A nanobody against ribosome-binding factor A

A leucine on a strand of ribosome-binding factor A from Bacillota marked the site, with three aromatic side chains of the starting nanobody gathered around it. All structures and binding outcomes described here were computed, and none was measured.

Target: MKKVRTDRISEEIKRELAQIVPGRIKDPRVTGLVSITAVEVTNDLSYAKVYVTRYGNQTQEEKDSLLKGLEKASGFIRGELGKNIKIRHVPQLLFTLDTSLEYGAKIDSLINKVKEPKDESNNGHSEDN

Starting nanobody: QVQLVESGGGLVQAGGSLRLSCAASGIGSLINTMGWYRQAPGKERELVAGIEIIFGNSYYADSVKGRFTISRDNAKNTVYLQMNSLKPEDTAVYYCAAQTFYNLNKVYWGQGTQVTVSS

Predicted starting complex, target first:
């Protein structure tokens, strides 16, 4: 019962964010073709994890810049979301990149960006202290 | 700034158990993931287990599935690694690691705790 409710709320939030995020955010770091690919909410609706992607190849700094722009705009986005969704408590929004196309790298990106010598490195930089 | 303090390492016989703890401090509530890596002498550091602090999803390296359990204490910014059925191959320095939501280039590392499994 809670799972069905949270899935429905996740879908509704995703649909509304797809209207808000691509077109209504003024922050210059939020540019290009930004898409909402998934939303996951906590059971108590305190938080919503919002997975985003942007069309094209981007550096790590450009990806980080996008997320920081979304973070800065999160109060505005949450306010707009609250106007259109009939829920008592609008979750705090936590934006993250959709790494589904990078399945093999997803595990590493959750903890660390240390170069793995087996993938490409010949003298990886593991500085143990 | 996040500071990670590990504890719970030590010497244990094969088949025994240890519980590692990692307490995070110096930040509020925006840690995305915490977890454990390990590094044996002459080997590269490898992921052992991780958990999402807010959303609760966890994952494990294949070599520890069924033997290790990661958990979190939401009130204390602390994660635990329960290590059961320990093998000599689990001998390593275990490092706690954390990443926040909005700083993709920064991973916070603990100082490490030695786990030694004797036969």
């Amino acid at each position: 019962m809670k799972k069905v409710r949270t899935d429905r709320i996740s879908e509704e939030i995703k649909r509304e964010l797809a209207q808000i995020v691509p077109g209504r955010i003024k922050d210059p770091r939020v540019t290009g073709l930004v898409s909402i690919t998934a939303v996951e909410v906590t059971n108590d609706l305190s938080y919503a994890k919002v997975y985003v992607t942007r069309y094209g190849n981007q550096t790590q700094e450009e990806k980080d810049s996008l997320l920081k722009g979304l973070e800065k705009a999160s109060g505005f986005i949450r306010g707009e979301l609250g106007k259109n969704i009939k829920i008592r408590h609008v979750p705090q929004l936590l934006f993250t990149l959709d790494t589904s196309l990078e399945y093999g790298a997803k595990i590493d990106s959750l903890i660390n960006k240390v170069k793995e010598p087996k993938d490409e490195s010949n003298n990886g930089h593991s500085e143990d202290n | 700034q996040v500071q990670l303090v590990e504890s719970g390492g030590g010497l244990v016989q094969a088949g025994g158990s240890l519980r590692l703890s990692c307490a995070a401090s110096g930040i509020g509530s925006l840690i995305n993931t915490m977890g454990w890596y390990r590094q044996a002498p002459g080997k590269e550091r490898e992921l052992v287990a991780g958990i999402e602090i807010i959303f609760g999803n966890s994952y494990y390296a294949d070599s520890v599935k069924g033997r290790f359990t990661i958990s979190r204490d939401n009130a204390k910014n602390t994660v635990y690694l329960q290590m059961n059925s320990l093998k000599p191959e689990d001998t390593a320095v275990y490092y706690c690691a954390a990443q926040t939501f909005y700083n993709l280039n920064k991973v916070y590392w603990g100082q490490g705790t030695q786990v030694t499994v004797s036969s």

The first step put tyrosine in place of the binder's Phe55 and threonine in place of its Tyr59, both in the CDR2 loop. Phe55 had lain against that target leucine, Leu94, along with target Glu40, Thr42, Tyr47, Ala48 and Lys49, while Tyr59 had rested on target Ile107. The predicted consequence was much weaker binding than that of the parent, the best design so far. No reliable complex emerged, and neither mutation could be singled out.

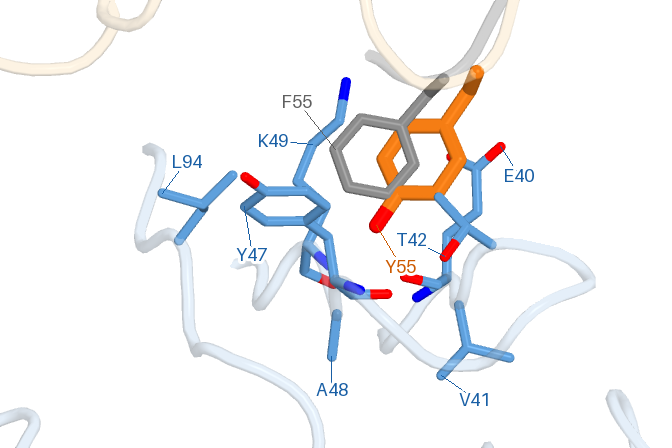
Tyrosine (orange) in place of Phe55 (gray), with target residues including Tyr47, Lys49 and Leu94 in blue. In every panel, a dashed line is a polar contact in that particular model; the text counts only contacts that most of the models share.

The second step put valine in place of Tyr59, beside target Ile107, and histidine in place of Ala97, a CDR3 residue without a steady partner. With these mutations, the parent was expected to remain by far the better binder. The variant could not be placed with confidence, leaving the cause open.

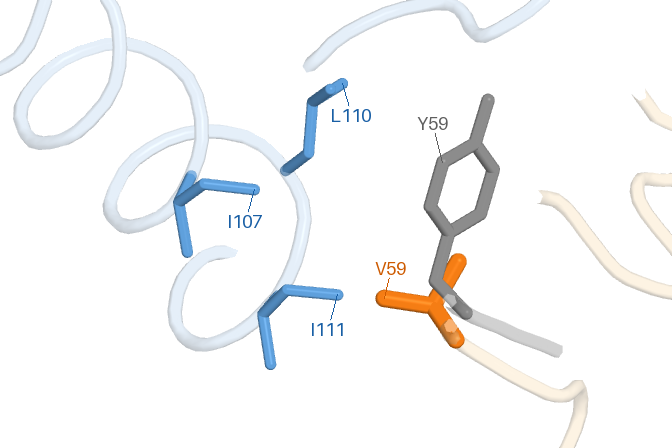
Valine in place of Tyr59, with target Ile107, Leu110 and Ile111.

Next came threonine in place of Gln99, which had grazed target Ser109 and Leu110 from CDR3. The mutation was predicted to be roughly neutral for binding and was not kept. Threonine brushed target Asp108, and binder Phe101 slipped off target Lys49. One marginal contact had apparently replaced another.

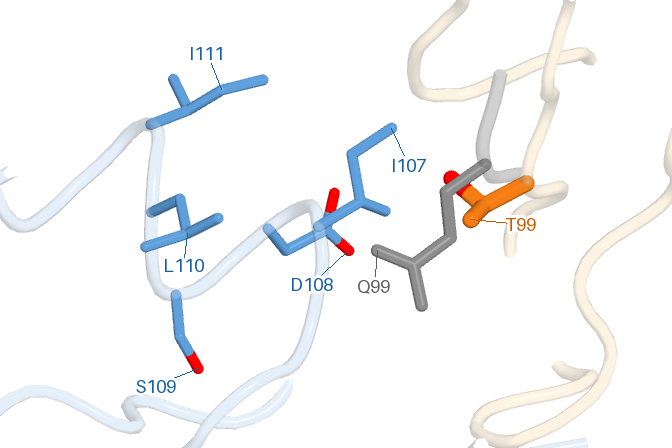
Threonine in place of Gln99, with target Asp108, Ser109 and Leu110.

Methionine in place of Ile54, which had touched target Tyr47, was paired with arginine in place of Tyr102. That CDR3 tyrosine had nestled among target Leu67, Glu71, Leu94 and Phe95, hydrogen-bonding to the Phe95 backbone. The computed consequence was greatly weakened binding, with no dependable pose. Arginine may have suited this largely nonpolar patch poorly, although its effect was not isolated.

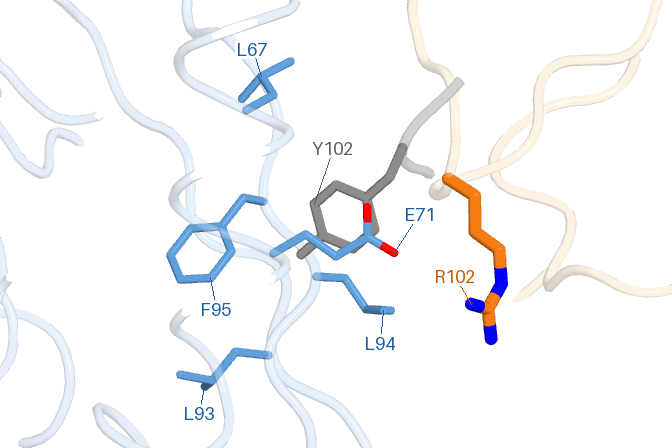
Arginine in place of Tyr102, with target Leu67, Glu71 and Phe95.

The fifth step put proline in place of Phe55, on the target's strands, and alanine in place of Val107, which had skimmed target Lys113. If both were adopted, the parent was predicted to bind far better. No credible complex formed. Proline removes the aromatic ring and constrains the backbone, either of which could have contributed.

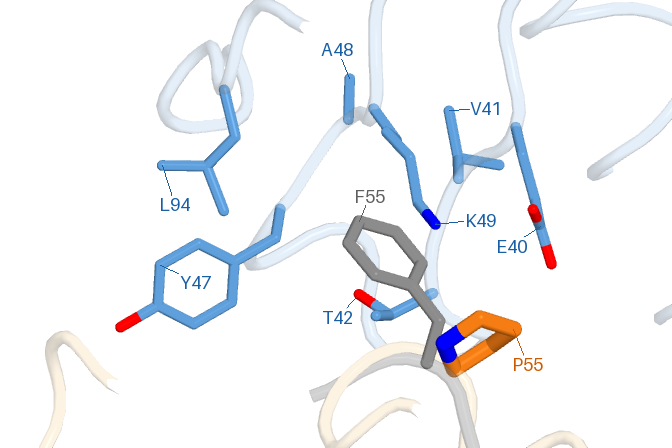
Proline in place of Phe55, with target Tyr47, Lys49 and Leu94.

Leucine in place of Phe101, which had covered target Lys49 and Leu94, came with asparagine in place of Tyr102, the partner of target Phe95. The pair was modelled as strongly unfavorable for binding. The nanobody found no settled position, plausibly because CDR3 had lost adjacent aromatic rings at once.

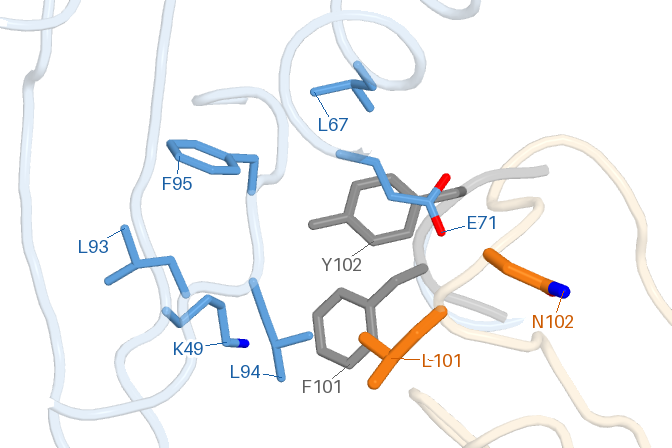
Leucine in place of Phe101 and asparagine in place of Tyr102, with target Lys49, Leu94 and Phe95.

The seventh step put tryptophan in place of Ala98, which had no lasting target contact, and tyrosine in place of Val107, near target Lys113. Weaker binding was the predicted result. Neither ring engaged the target. Binder Asn105 gained target Gln60, but binder Phe55 left target Tyr47, and binder Leu104 left target Gln60 and Asp64. The added bulk may have displaced the loops.

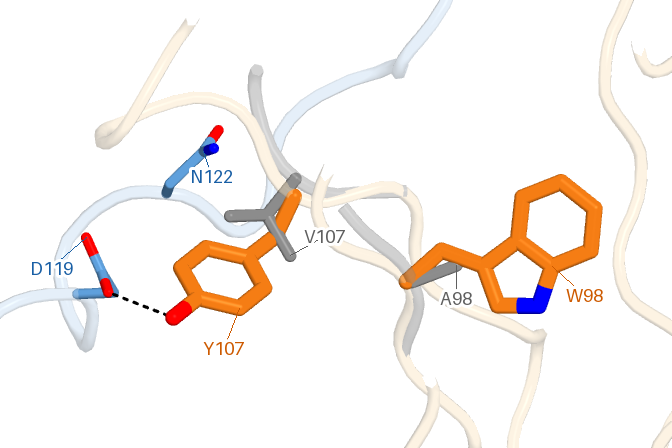
Tryptophan in place of Ala98 and tyrosine in place of Val107, with target Asp119 and Asn122.

Alanine was then tried in place of both Gly35, a CDR1 residue without steady contacts, and Ile54, beside target Tyr47. With this change, the parent was expected to stay well ahead. No trustworthy pose was available to distinguish lost nonpolar contact from crowding within the nanobody.

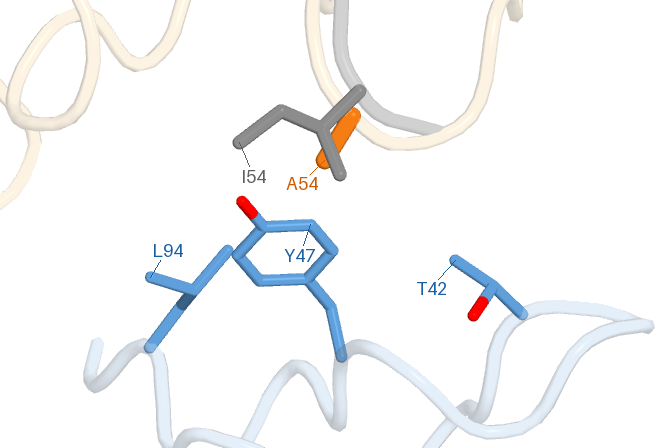
Alanine in place of Ile54, with target Thr42, Tyr47 and Leu94.

The ninth step put leucine alone in place of Phe55, amid target Tyr47, Lys49 and their neighbors. It was computed to be highly unfavorable for binding and gave no convincing complex. Because leucine is also hydrophobic, the strands probably needed the breadth and flatness of the ring.

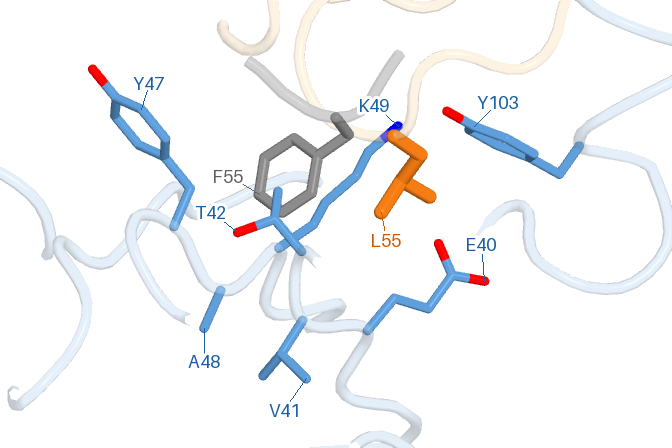
Leucine in place of Phe55, with target Glu40, Tyr47 and Lys49.

Leucine next went in place of Asn105, a CDR3 residue in faint contact with target Gln60 and Lys113. The predicted consequence was stronger binding, and this variant became the parent. Leu105 lay along target Gln60, Glu61 and Asp64 and made a backbone hydrogen bond to target Lys113. Even polar helix residues offer methylene groups to lean on, and the gains apparently outweighed the contacts lost by binder Phe101 with target Lys49 and by binder Leu104 with target Gln60.

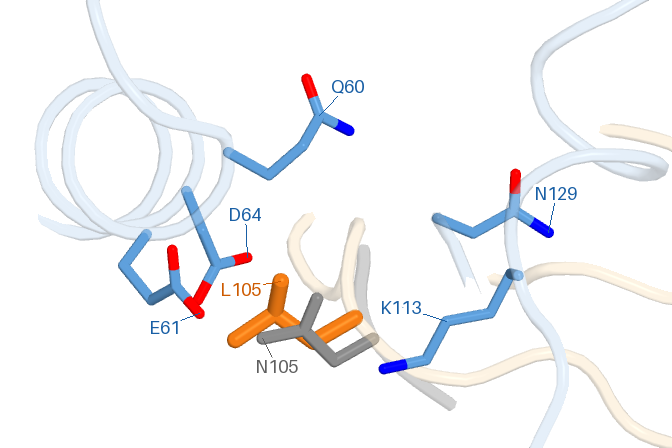
Leucine in place of Asn105, with target Gln60, Glu61, Asp64 and Lys113.

The eleventh step put isoleucine in place of Tyr59, which by now only grazed target Lys106 and Ile107. If it went ahead, the parent was predicted to be the better binder. Isoleucine settled against target Ile107, but binder Gln99 lost target Leu110, so the shift in pose may have cost more than it gained.

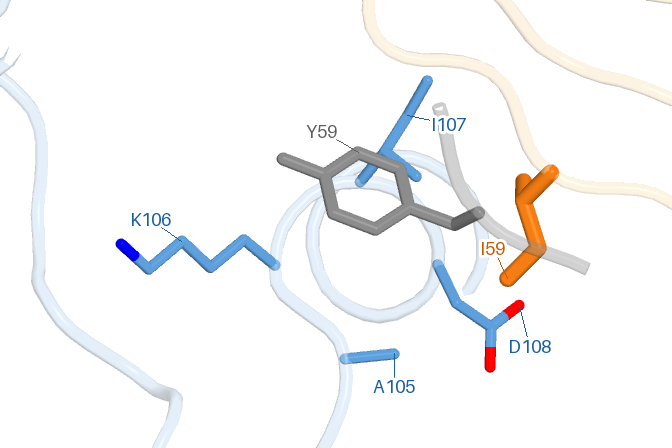
Isoleucine in place of Tyr59, with target Lys106 and Ile107.

Isoleucine in place of Tyr102, against target Leu67 and Phe95, accompanied aspartate in place of Asn103, which had brushed target Asp64 and Lys68. The combination was predicted to be very unfavorable for binding and yielded no reliable pose. Either the missing ring or an acid near target Asp64 could have been responsible.

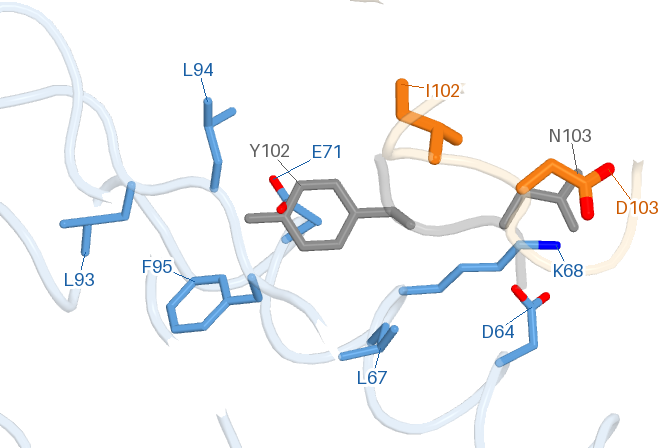
Isoleucine in place of Tyr102 and aspartate in place of Asn103, with target Asp64, Leu67 and Phe95.

Isoleucine in place of Tyr59, near target Lys106 and Ile107, returned alongside aspartate in place of Gly50, a CDR2 residue with no steady partner. The computed result was strengthened binding, and both were carried forward. Asp50 formed a salt bridge with target Lys106 and Ile59 met target Tyr103, while binder Tyr37 and Gln99 left target Ile111 and Leu110, respectively. Since isoleucine alone had set the same parent back, aspartate evidently made the difference, perhaps through the charge pair.

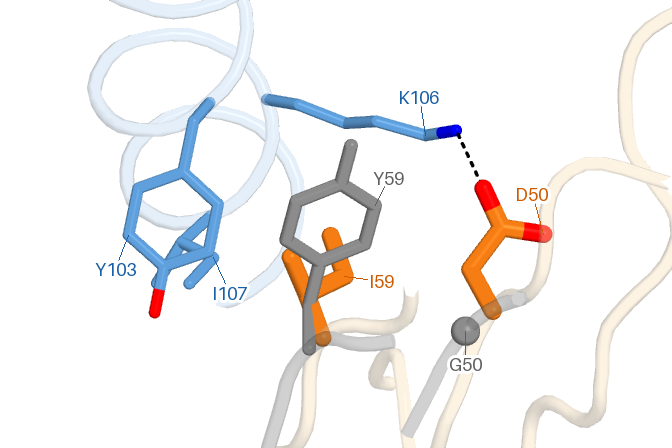
Aspartate in place of Gly50 and isoleucine in place of Tyr59, with target Tyr103, Lys106 and Ile107.

The fourteenth step put threonine in place of Ile59, on target Tyr103, and serine in place of Tyr102, between the target's helix and strand. With both made, the parent was expected to bind better. Threonine held no steady contact, serine merely grazed target Lys68 and Glu71, binder Tyr37 left target Leu110, and binder Asp50 lost its salt bridge. The smaller side chains probably could not span the gaps.

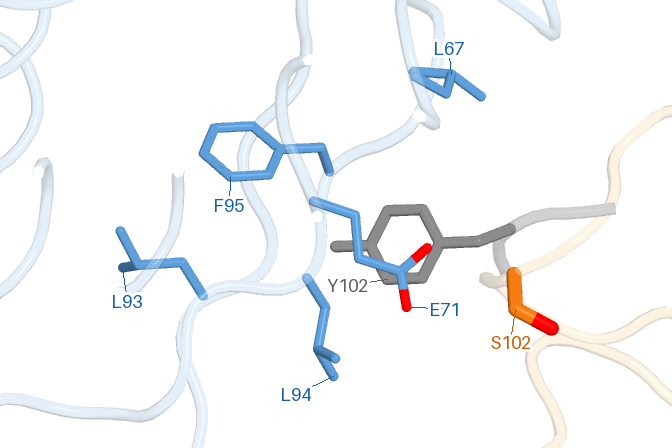
Serine in place of Tyr102, with target Leu67, Glu71 and Phe95.

Arginine then went in place of Asn57, which had hydrogen-bonded from CDR2 to target Glu40. It was modelled as sharply unfavorable for binding. Arginine made a salt bridge with target Glu40 and a hydrogen bond to target Tyr51, and binder Trp109 reached target Val114. However, the new charge sat close to target Lys49, and binder Phe55 lost target Ala48 and Leu94. Repulsion and a dislodged ring likely outweighed the gains.

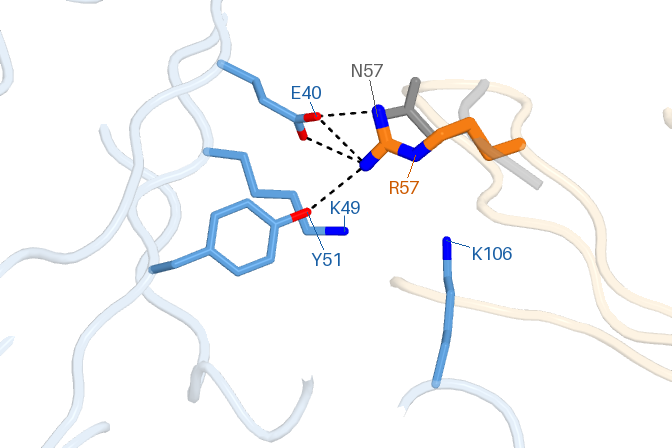
Arginine in place of Asn57, with target Glu40, Lys49 and Tyr51.

Methionine in place of Ile59, on target Tyr103, was combined with tryptophan in place of Phe101, which in this parent again touched target Lys49 and Leu94. The predicted consequence was stronger binding, making this the new parent. Trp101 kept those partners and added target Phe95 and Thr96. Met59 had no steady contact, binder Tyr37 left target Leu110, and the salt bridge from binder Asp50 disappeared. The larger ring was the likelier source of the gain, though it was not tested alone.

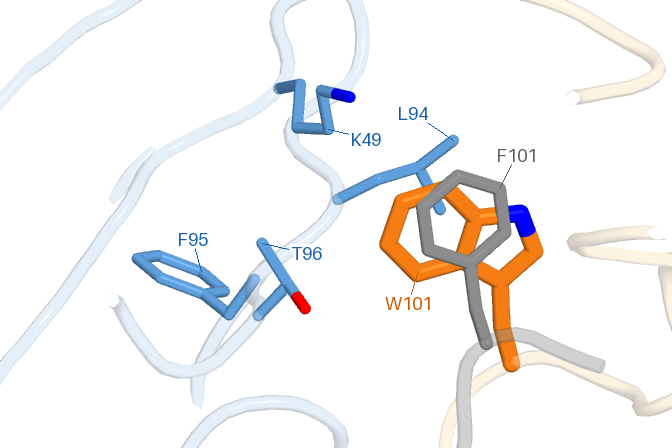
Tryptophan in place of Phe101, with target Lys49, Leu94, Phe95 and Thr96.

Leucine in place of Phe55, still on the target's strands, recurred with threonine in place of Val107, now without a steady partner. If these went ahead, the parent was predicted to remain far superior. No dependable complex appeared, suggesting that the intervening gains had not made the ring dispensable.

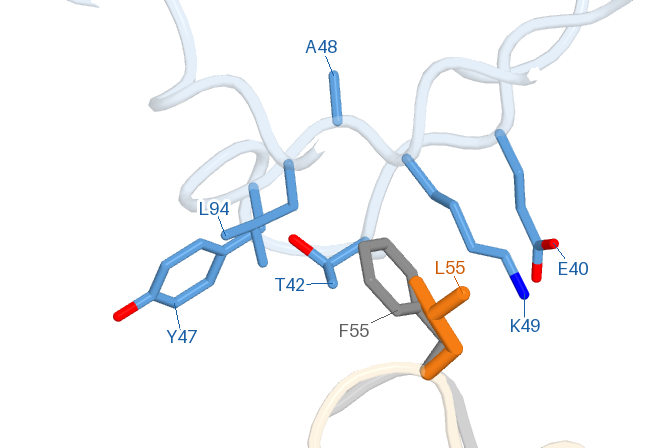
Leucine in place of Phe55, with target Tyr47, Lys49 and Leu94.

The eighteenth step put serine in place of Asn57, the partner of target Glu40, and arginine in place of Tyr108, which had no stable target contact. The pair was computed to be strongly unfavorable for binding. Neither newcomer held the target, and binder Phe55 lost target Tyr47 and Ala48, although binder Glu52 escaped the like charge of target Glu40. The lost hydrogen bond may have steadied CDR2, but the two effects were not separated.

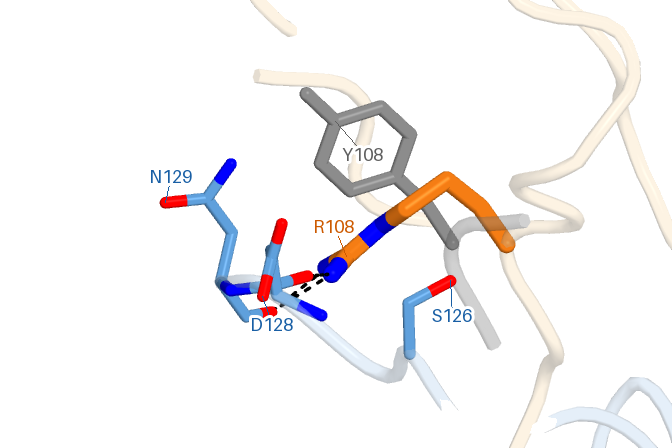
Arginine in place of Tyr108, with target Ser126, Asp128 and Asn129.

The best design came from the sixteenth step and carried Asp50, Met59, Trp101 and Leu105. It had a confidently modelled interface and was predicted to bind far better than the starting nanobody.

Final nanobody: QVQLVESGGGLVQAGGSLRLSCAASGIGSLINTMGWYRQAPGKERELVADIEIIFGNSMYADSVKGRFTISRDNAKNTVYLQMNSLKPEDTAVYYCAAQTWYNLLKVYWGQGTQVTVSS

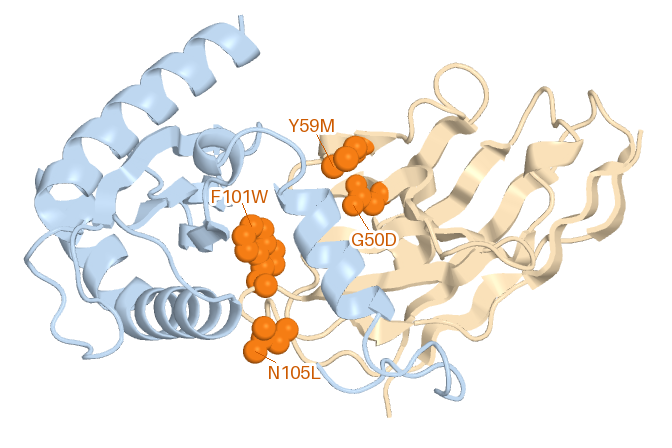
The final complex, with the target pale blue, the binder pale orange and side chains that differ from the start as orange spheres.

The predictions favored a binder with three aromatic rings around target Leu94: phenylalanine at position 55, tryptophan at 101, and tyrosine at 102, hydrogen-bonded to the backbone of target Phe95. They also favored leucines at 104 and 105 along the target's helix. Binder Ile54 against target Tyr47, binder Glu52 paired with target Lys49, and neutral binder Asn57 bonded to target Glu40 supported this core. Aspartate at 50 helped when introduced, but neither it nor binder Met59 held a steady contact in the end. The predictions argued against leucine at 55 and positive charge beside target Lys49, and, less certainly because those mutations came in pairs, against removing the ring at 102 or adding bulk at the base of CDR3.